User: The target is a DUF982 domain-containing protein from Mesorhizobium.

Target sequence: MNDKMFPRPIRLKFAPERERVVRSAWEGLECLGDWPAGQGRQYRAALRSCRDALDGWTPAEKAMRAMIDAAREARILQ

Starting antibody Fv: VH: QVQLVQSGAEVKKPGSSVKVSCKASGYSFRRNEISWVRQAPGQGLEYLGYILIVVGDTNYNEKFKGRVTITADKSTSTAYMELSSLRSEDTAVYYCARSDYLSRDSGGFAVWGQGTMVTVSS VL: DVVMTQSPLSLPVTLGQPASISCRSSQSLPQSLDGTRLNWFQQRPGQSPRRLIYKVSNRSSGVPDRFSGSGSGTDFTLKISRVEAEDVGVYYCMQLDHDPATFGQGTKLEIK

Predicted structure:
């Protein structure tokens, strides 16, 4: 598979009983496709960064950091 | 075996719109980027835009901005391209093509639909 | 937009002889971490395009090994080592690294 793995996993809590572990740029995109309301600037940056990582323009670590920022913005970061 | 099956030929009047469908078979529709390309009779290939299915993100060639809309319906595994304000120069065969983001080749445009002839005439 | 310029536009070839098609981009196609997204397509008469080569030099599944691609930067080449009758059609290069994606004008390969 041509996925791009994060240096370390991210834990997201979408609801009290719904957690996701995000390990890759593709898994990041999947989560962004089901993102909570209030999608702001960090959401859009994460979308772009995950795409850039999958397209081979940037390292996966940059997408991981963008996902952390988006998760913080959405208040779902663990 | 992945296939893209497009809707049938259409004849349209100038000023109207056309909506071409592209139904994907096989698993992984959500993993796809579906692109649209057209070819006027006797001419080369021209890129229109794409949709990244997983997030619904679209990008359009500026030449067609304002006239082209690309959408998808995940429940039917179908992408759509709508071109509005049709002119005679929009007469072409319209193709869909797919890229699978988790495919090991990562080159894109690996599978093409059979094409849909759109004729714009009065 | 990145302009892709193919040469020649018409390519008559004798059966069994080699053929070479050039594709030049108006801007350098960058080497990403995954390579350069320069693809080659074949369109036989009355058919949809078929991808032959992806990322400069990789053959798609089912493409004969007589097809090969090479190049970098602005200059790319598709070669057919021995032309067969089934190779008649129009060949397009395409870049996917700059937005929007763009095609060359096409090269019509015919048997002499």
């Amino acid at each position: 598979m041509n996925d791009k793995m994060f240096p370390r996993p991210i834990r997201l809590k979408f609801a009290p009983e719904r957690e996701r572990v995000v390990r890759s740029a593709w898994e990041g995109l999947e989560c962004l496709g089901d993102w909570p309301a209030g999608q702001g600037r960090q959401y859009r940056a994460a979308l772009r960064s995950c795409r850039d990582a999958l397209d081979g323009w940037t390292p996966a670590e940059k997408a991981m950091r963008a996902m952390i920022d988006a998760a913080r913005e959405a208040r779902i970061l663990q | 075996q992945v296939q893209l099956v497009q809707s049938g030929a259409e004849v349209k009047k100038p000023g109207s719109s056309v909506k071409v469908s592209c139904k994907a078979s096989g698993y992984s529709f959500r993993r796809n980027e579906i692109s649209w390309v057209r070819q006027a009779p006797g001419q080369g290939l021209e890129y229109l835009g794409y949709i990244l299915i997983v997030v619904g993100d679209t990008n359009y060639n500026e030449k067609f901005k304002g006239r082209v809309t690309i959408t998808a319906d995940k429940s039917t595994s179908t992408a759509y391209m709508e071109l509005s304000s049709l002119r005679s120069e929009d007469t072409a065969v319209y193709y869909c093509a797919r890229s699978d983001y988790l495919s090991r080749d990562s080159g894109g445009f690996a599978v093409w639909g059979q094409g849909t002839m759109v004729t714009v005439s009065s | 937009d990145v302009v892709m310029t193919q040469s020649p536009l018409s390519l008559p070839v004798t059966l069994g002889q080699p053929a070479s098609i050039s594709c030049r981009s108006s801007q350098s196609l960058p080497q990403s971490l995954d390579g350069t997204r320069l693809n080659w397509f074949q369109q036989r008469p009355g058919q949809s395009p078929r991808r032959l080569i992806y990322k400069v030099s990789n053959r798609s599944s089912g493409v004969p090994d007589r097809f090969s691609g090479s190049g970098s930067g602005t200059d790319f080449t598709l070669k057919i080592s021995r032309v067969e009758a089934e190779d008649v059609g129009v060949y397009y290069c395409m870049q996917l690294d700059h937005d929007p994606a763009t095609f060359g004008q096409g090269t019509k390969l015919e048997i002499k």

Every structure and binding effect discussed here is computed, not measured.

The first step is VH V55A+Y101I, numbering each chain sequentially. In CDR-H2, V55 rests against target L29, L32, G33 and L47. In CDR-H3, Y101 contacts target W26 and L54 and hydrogen-bonds to R51 and D55. Would this pair tighten or loosen the grip?

Reply: Tighten it, by prediction, so the variant becomes the template for further mutations. VH A55 only grazes the target, while VH I101 keeps target W26 but gives up the hydrogen bonds. VH L102 gains a backbone hydrogen bond with target N2, and VH R30 switches its salt bridge from target D34 to E30. Smaller side chains may seat better against the helices, though neither mutation can be credited alone.

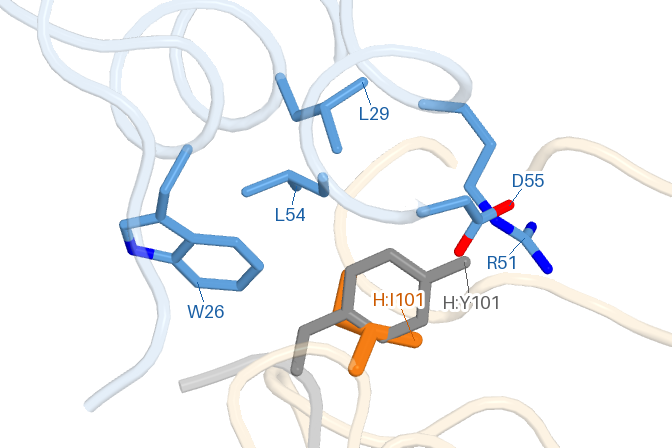
VH Y101I, with the old side chain gray, the new one orange and target W26, L29, R51, L54 and D55 blue. Throughout, dashed lines are the polar contacts of just the one model drawn; the text counts only contacts that most of the models share.

User: VL D34 in CDR-L1 forms a salt bridge with target K4 and hydrogen-bonds to the G56 backbone. What does VL D34G do to affinity?

Reply: It raises predicted affinity and joins the template. The salt bridge goes, and VL G34 takes over a backbone hydrogen bond to target G56 from VL L33. Glycine's flexibility may help the two loops meet.

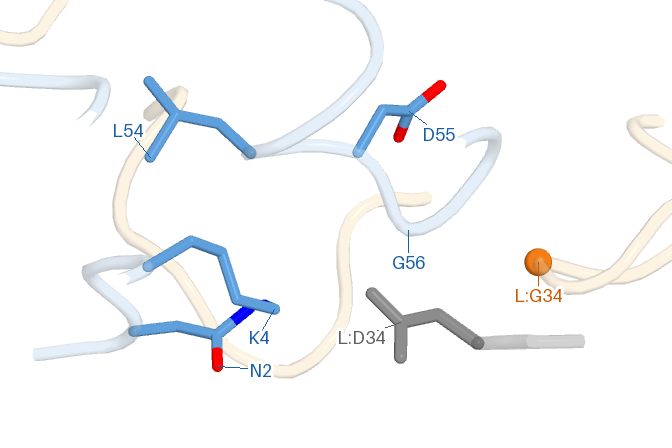
VL D34G beside target N2, K4, L54, D55 and G56.

User: VH G107 in CDR-H3 has no lasting target contact. Is binding stronger or weaker with VH G107V?

Reply: Stronger in the model, so it is kept. The valine just brushes target D55, but neighboring VH S106 gains a backbone hydrogen bond to target R51. Valine may work indirectly, by restricting the loop's shape.

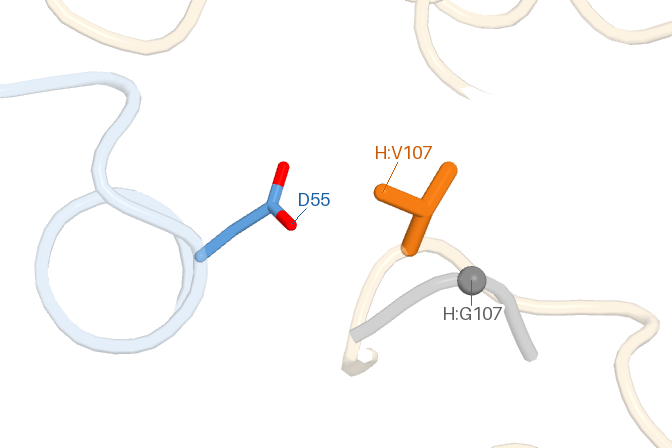
VH G107V near target D55.

User: VH V54 in CDR-H2 lies against target W26, L29 and E30, and VL G34 bonds to target G56. Would VH V54E + VL G34W tighten or loosen the grip?

Reply: Loosen it greatly, the prediction says, and the template stays. No reliable pose emerges, so there are no new contacts to interpret. Glutamate may be unwelcome beside hydrophobic residues and target E30, or tryptophan may crowd CDR-L1.

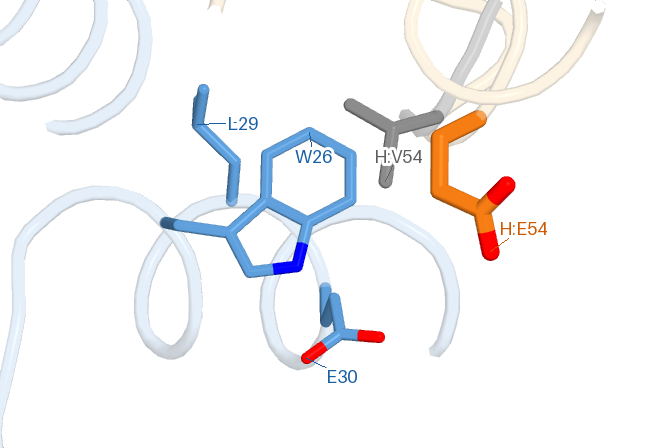
VH V54E laid onto the template's pose, with target W26, L29 and E30.

User: Neither VH G56 in CDR-H2 nor VL L96 in CDR-L3 steadily touches the target. How does VH G56N + VL L96F affect affinity?

Reply: Computed affinity rises, and both enter the template. Neither new residue makes a steady target contact, so the contacts leave this gain unexplained.

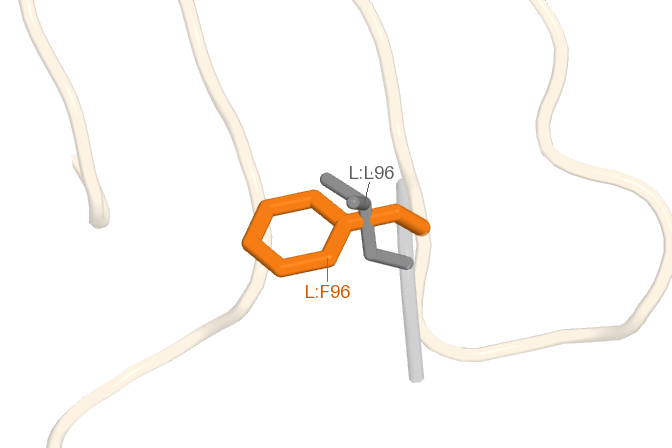
VL L96F, with no target residue close enough to draw.

User: VH S103 in CDR-H3 grazes target N2. Pick the word for VH S103F binding: stronger or weaker?

Reply: Weaker, as modelled, so serine stays. Phenylalanine still only grazes target N2, while VL R37 ends up near the like-charged target R48. The ring seems to add bulk without useful packing, and repulsion may contribute.

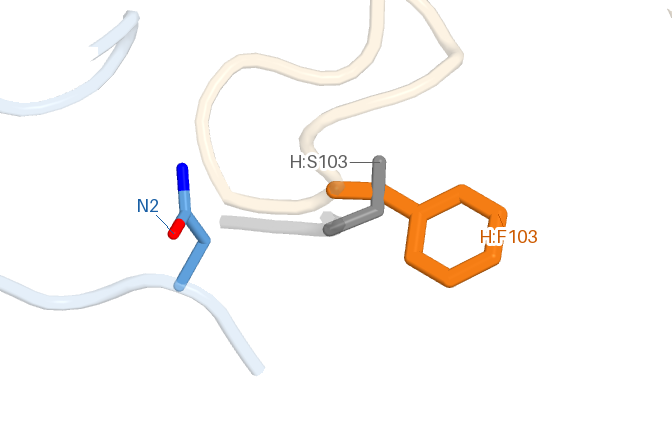
VH S103F near target N2.

User: VH L102 in CDR-H3 nestles among target M1, D3, W26 and L54, with a backbone hydrogen bond to N2. Would VH L102P tighten or loosen the hold?

Reply: It is predicted to loosen it sharply, so leucine remains. The pose shifts, and proline keeps only target M1 and L54. VH I101 loses target W26, VH S106 loses target R51, and VL K55 loses its salt bridge to target D55. Proline lacks an amide hydrogen and constrains the backbone, which probably distorts the loop.

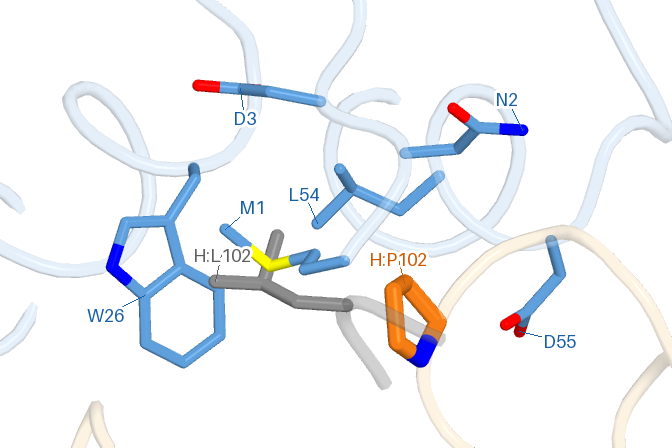
VH L102P among target M1, N2, D3, W26, L54 and D55.

User: In the template, VH I101 contacts target W26, R51 and L54, right beside that leucine. What does VH I101Y+L102G do to affinity?

Reply: Expected affinity falls steeply, and the pair is dropped. Tyrosine hydrogen-bonds to target R51 and glycine keeps the backbone bond with target N2, but neither rests on target W26. Lost hydrophobic packing is a plausible cause.

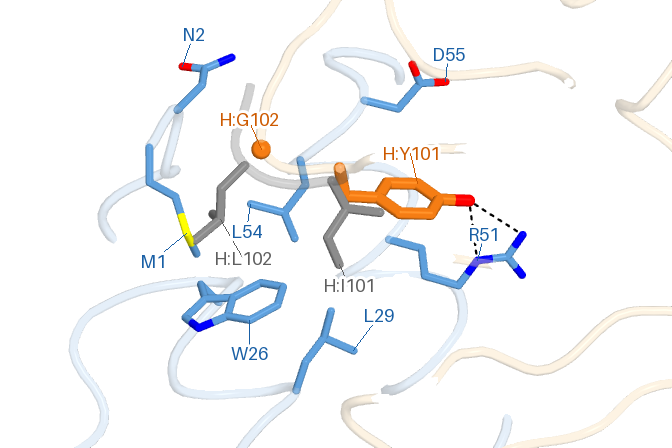
VH I101Y+L102G with target M1, N2, W26, L29, R51, L54 and D55.

User: In CDR-H3, VH R104 leans on target N2, and VH S106 hydrogen-bonds to target R51 and the L54 backbone. Is VH R104P+S106G a stronger or weaker binder?

Reply: Weaker by prediction, leaving the template unchanged. Proline still meets target N2, but glycine makes no lasting contact. Losing serine's hydrogen bonds may be the cost, although proline could also strain the loop.

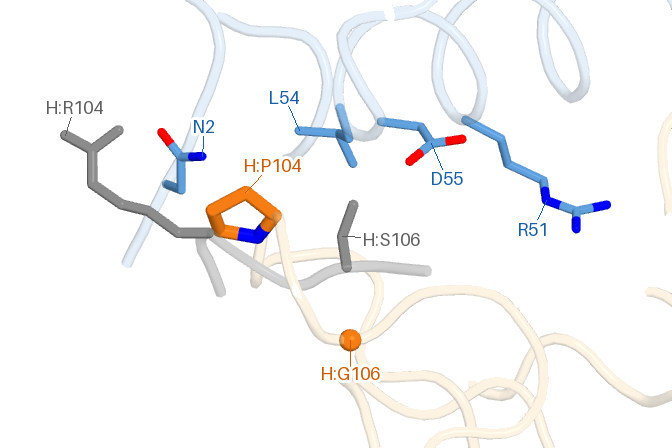
VH R104P+S106G with target N2, R51, L54 and D55.

User: In CDR-L1, VL G34 bonds to target G56, while VL R37 forms salt bridges with target D52 and D55 and lies against W57. Would VL G34D+R37Y tighten or loosen the grip?

Reply: Loosen it considerably in the model, so neither is kept. Aspartate regains target K4, and tyrosine touches target D55 and W57, but arginine's salt bridges vanish. VH I101 and L102 also lose target L54. Removing a positive charge from an acidic patch probably adds to the cost of undoing VL D34G.

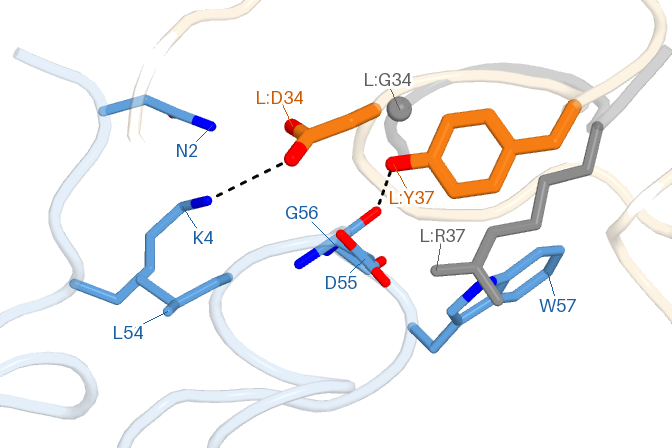
VL G34D+R37Y, with the old binder laid onto the new pose, beside target N2, K4, L54, D55, G56 and W57.

User: VL P30, also in CDR-L1, shares target W57 with that arginine. What happens to affinity with VL P30M+R37E?

Reply: Predicted affinity drops heavily, and the template stands. Methionine finds no steady contact, and glutamate keeps only target W57. The links from VL G34 to target G56 and VL K55 to target D55 also break. Target D52 and D55 likely repel glutamate, though losing proline may matter too.

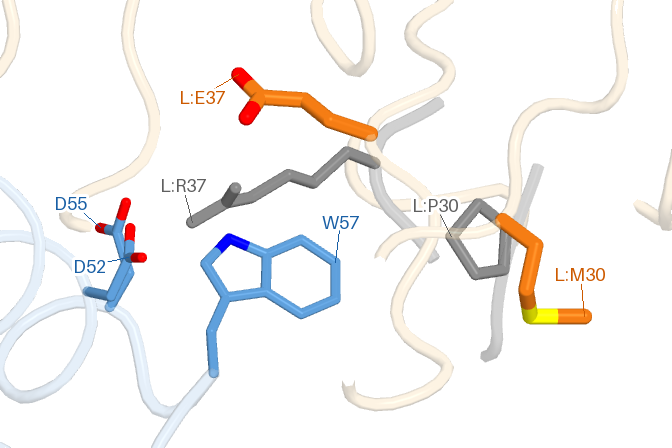
VL P30M+R37E with target D52, D55 and W57.

User: VH D57 in CDR-H2 touches target L47, and VH R104 touches target N2. Stronger or weaker with VH D57S+R104A?

Reply: Neither; computed binding is about equal, so the template is retained. Serine keeps target L47, alanine skims target N2, and VL D99 gains a salt bridge with target R48. Neither original side chain seems essential, though effects could cancel.

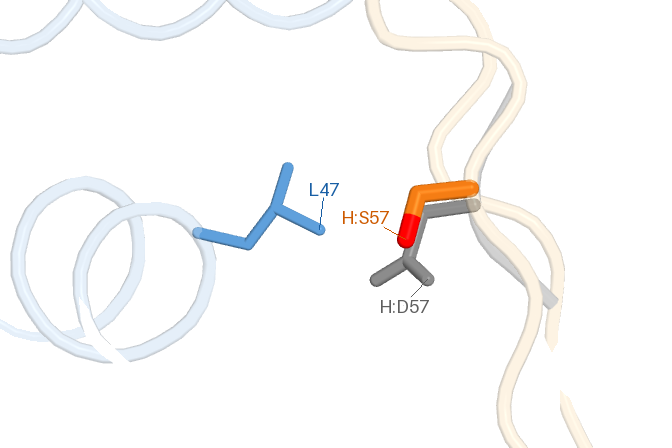
VH D57S beside target L47.

User: VH A55 lightly brushes target L29, G33, Y43 and L47, and VH I101 sits on target W26, R51 and L54. Would VH A55V+I101Y tighten or loosen the hold?

Reply: The modelled hold is far looser, so this reversal is discarded. Valine presses on target L29 and L47, and tyrosine bonds to target R51 but leaves W26. VH L52, L102 and S106 lose target L29, L54 and R51, respectively. The larger pair may displace its neighbors.

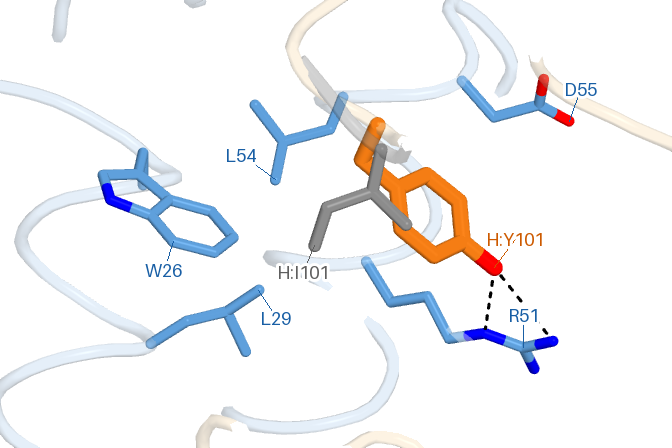
VH I101Y with target W26, L29, R51, L54 and D55.

User: VH I101Y + VL R37N replaces the same isoleucine, along with the arginine that meets target D52, D55 and W57. What does that do to affinity?

Reply: It greatly reduces predicted affinity and is not adopted. Asparagine makes no stable contact, and tyrosine again trades target W26 for a hydrogen bond to R51. Both the lost charge pairing and the poorer packing could contribute.

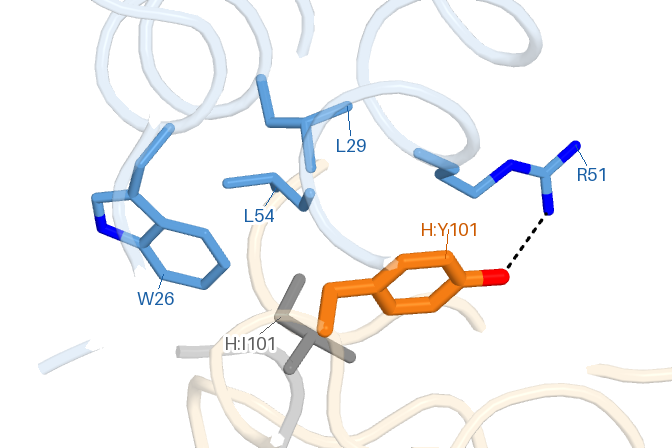
VH I101Y near target W26, L29, R51 and L54.

User: VH I101 and L102 both contact target W26 and L54. Is binding stronger or weaker with VH I101Y+L102F?

Reply: Much weaker, by prediction, so the template holds. Phenylalanine covers target M1, N2, D3 and W26 but misses L54, while tyrosine bonds to target R51 and misses W26. VH S106 loses its bond to target R51, as it does whenever this tyrosine returns. Two aromatic rings may be too bulky here.

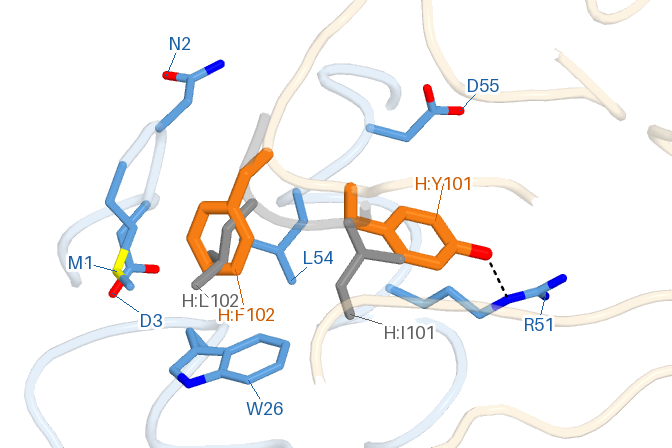
VH I101Y+L102F with target M1, N2, D3, W26, R51, L54 and D55.

User: Which design is best overall?

Reply: The template carrying VH V55A+G56N+Y101I+G107V and VL D34G+L96F. It is predicted to bind far better than the start, with a confidently modelled interface.

Its sequence: VH: QVQLVQSGAEVKKPGSSVKVSCKASGYSFRRNEISWVRQAPGQGLEYLGYILIVANDTNYNEKFKGRVTITADKSTSTAYMELSSLRSEDTAVYYCARSDILSRDSVGFAVWGQGTMVTVSS VL: DVVMTQSPLSLPVTLGQPASISCRSSQSLPQSLGGTRLNWFQQRPGQSPRRLIYKVSNRSSGVPDRFSGSGSGTDFTLKISRVEAEDVGVYYCMQFDHDPATFGQGTKLEIK

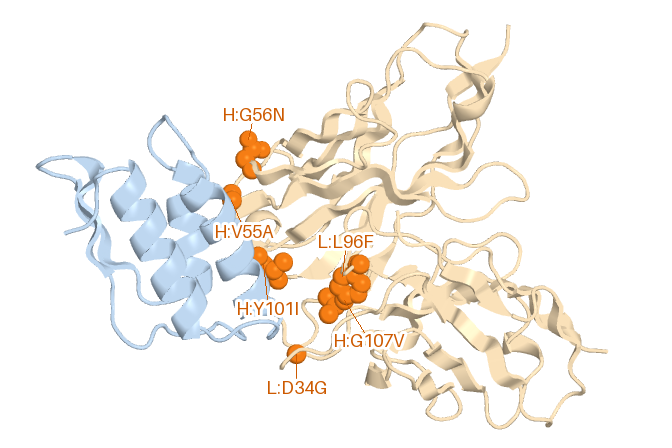
The whole final complex, with the target pale blue, the binder pale orange and side chains that differ from the start as orange spheres.

User: What does this target want from a binder?

Reply: The predictions favor medium-sized aliphatic side chains, VH I101 and L102, against target W26 and L54. Nearby, they favor VH S106 hydrogen-bonding to target R51 and L54, apparently helped by VH V107. In the best model, VH E33 pairs with target R51, and hydrophobic VH V54 covers target W26 and L29 beside a small VH A55.

On VL, they favor positive R37 and K55 facing the target's acidic D52 and D55 patch, G34 meeting the target G56 backbone, and P30 against target W57.

They disfavor proline at VH 102 and phenylalanine at VH 103. On the evidence of paired mutations only, they also argue against tyrosine at VH 101, glycine or phenylalanine at VH 102, a negative charge at VH 54, a bulky residue at VL 34 and removing the positive charge at VL 37.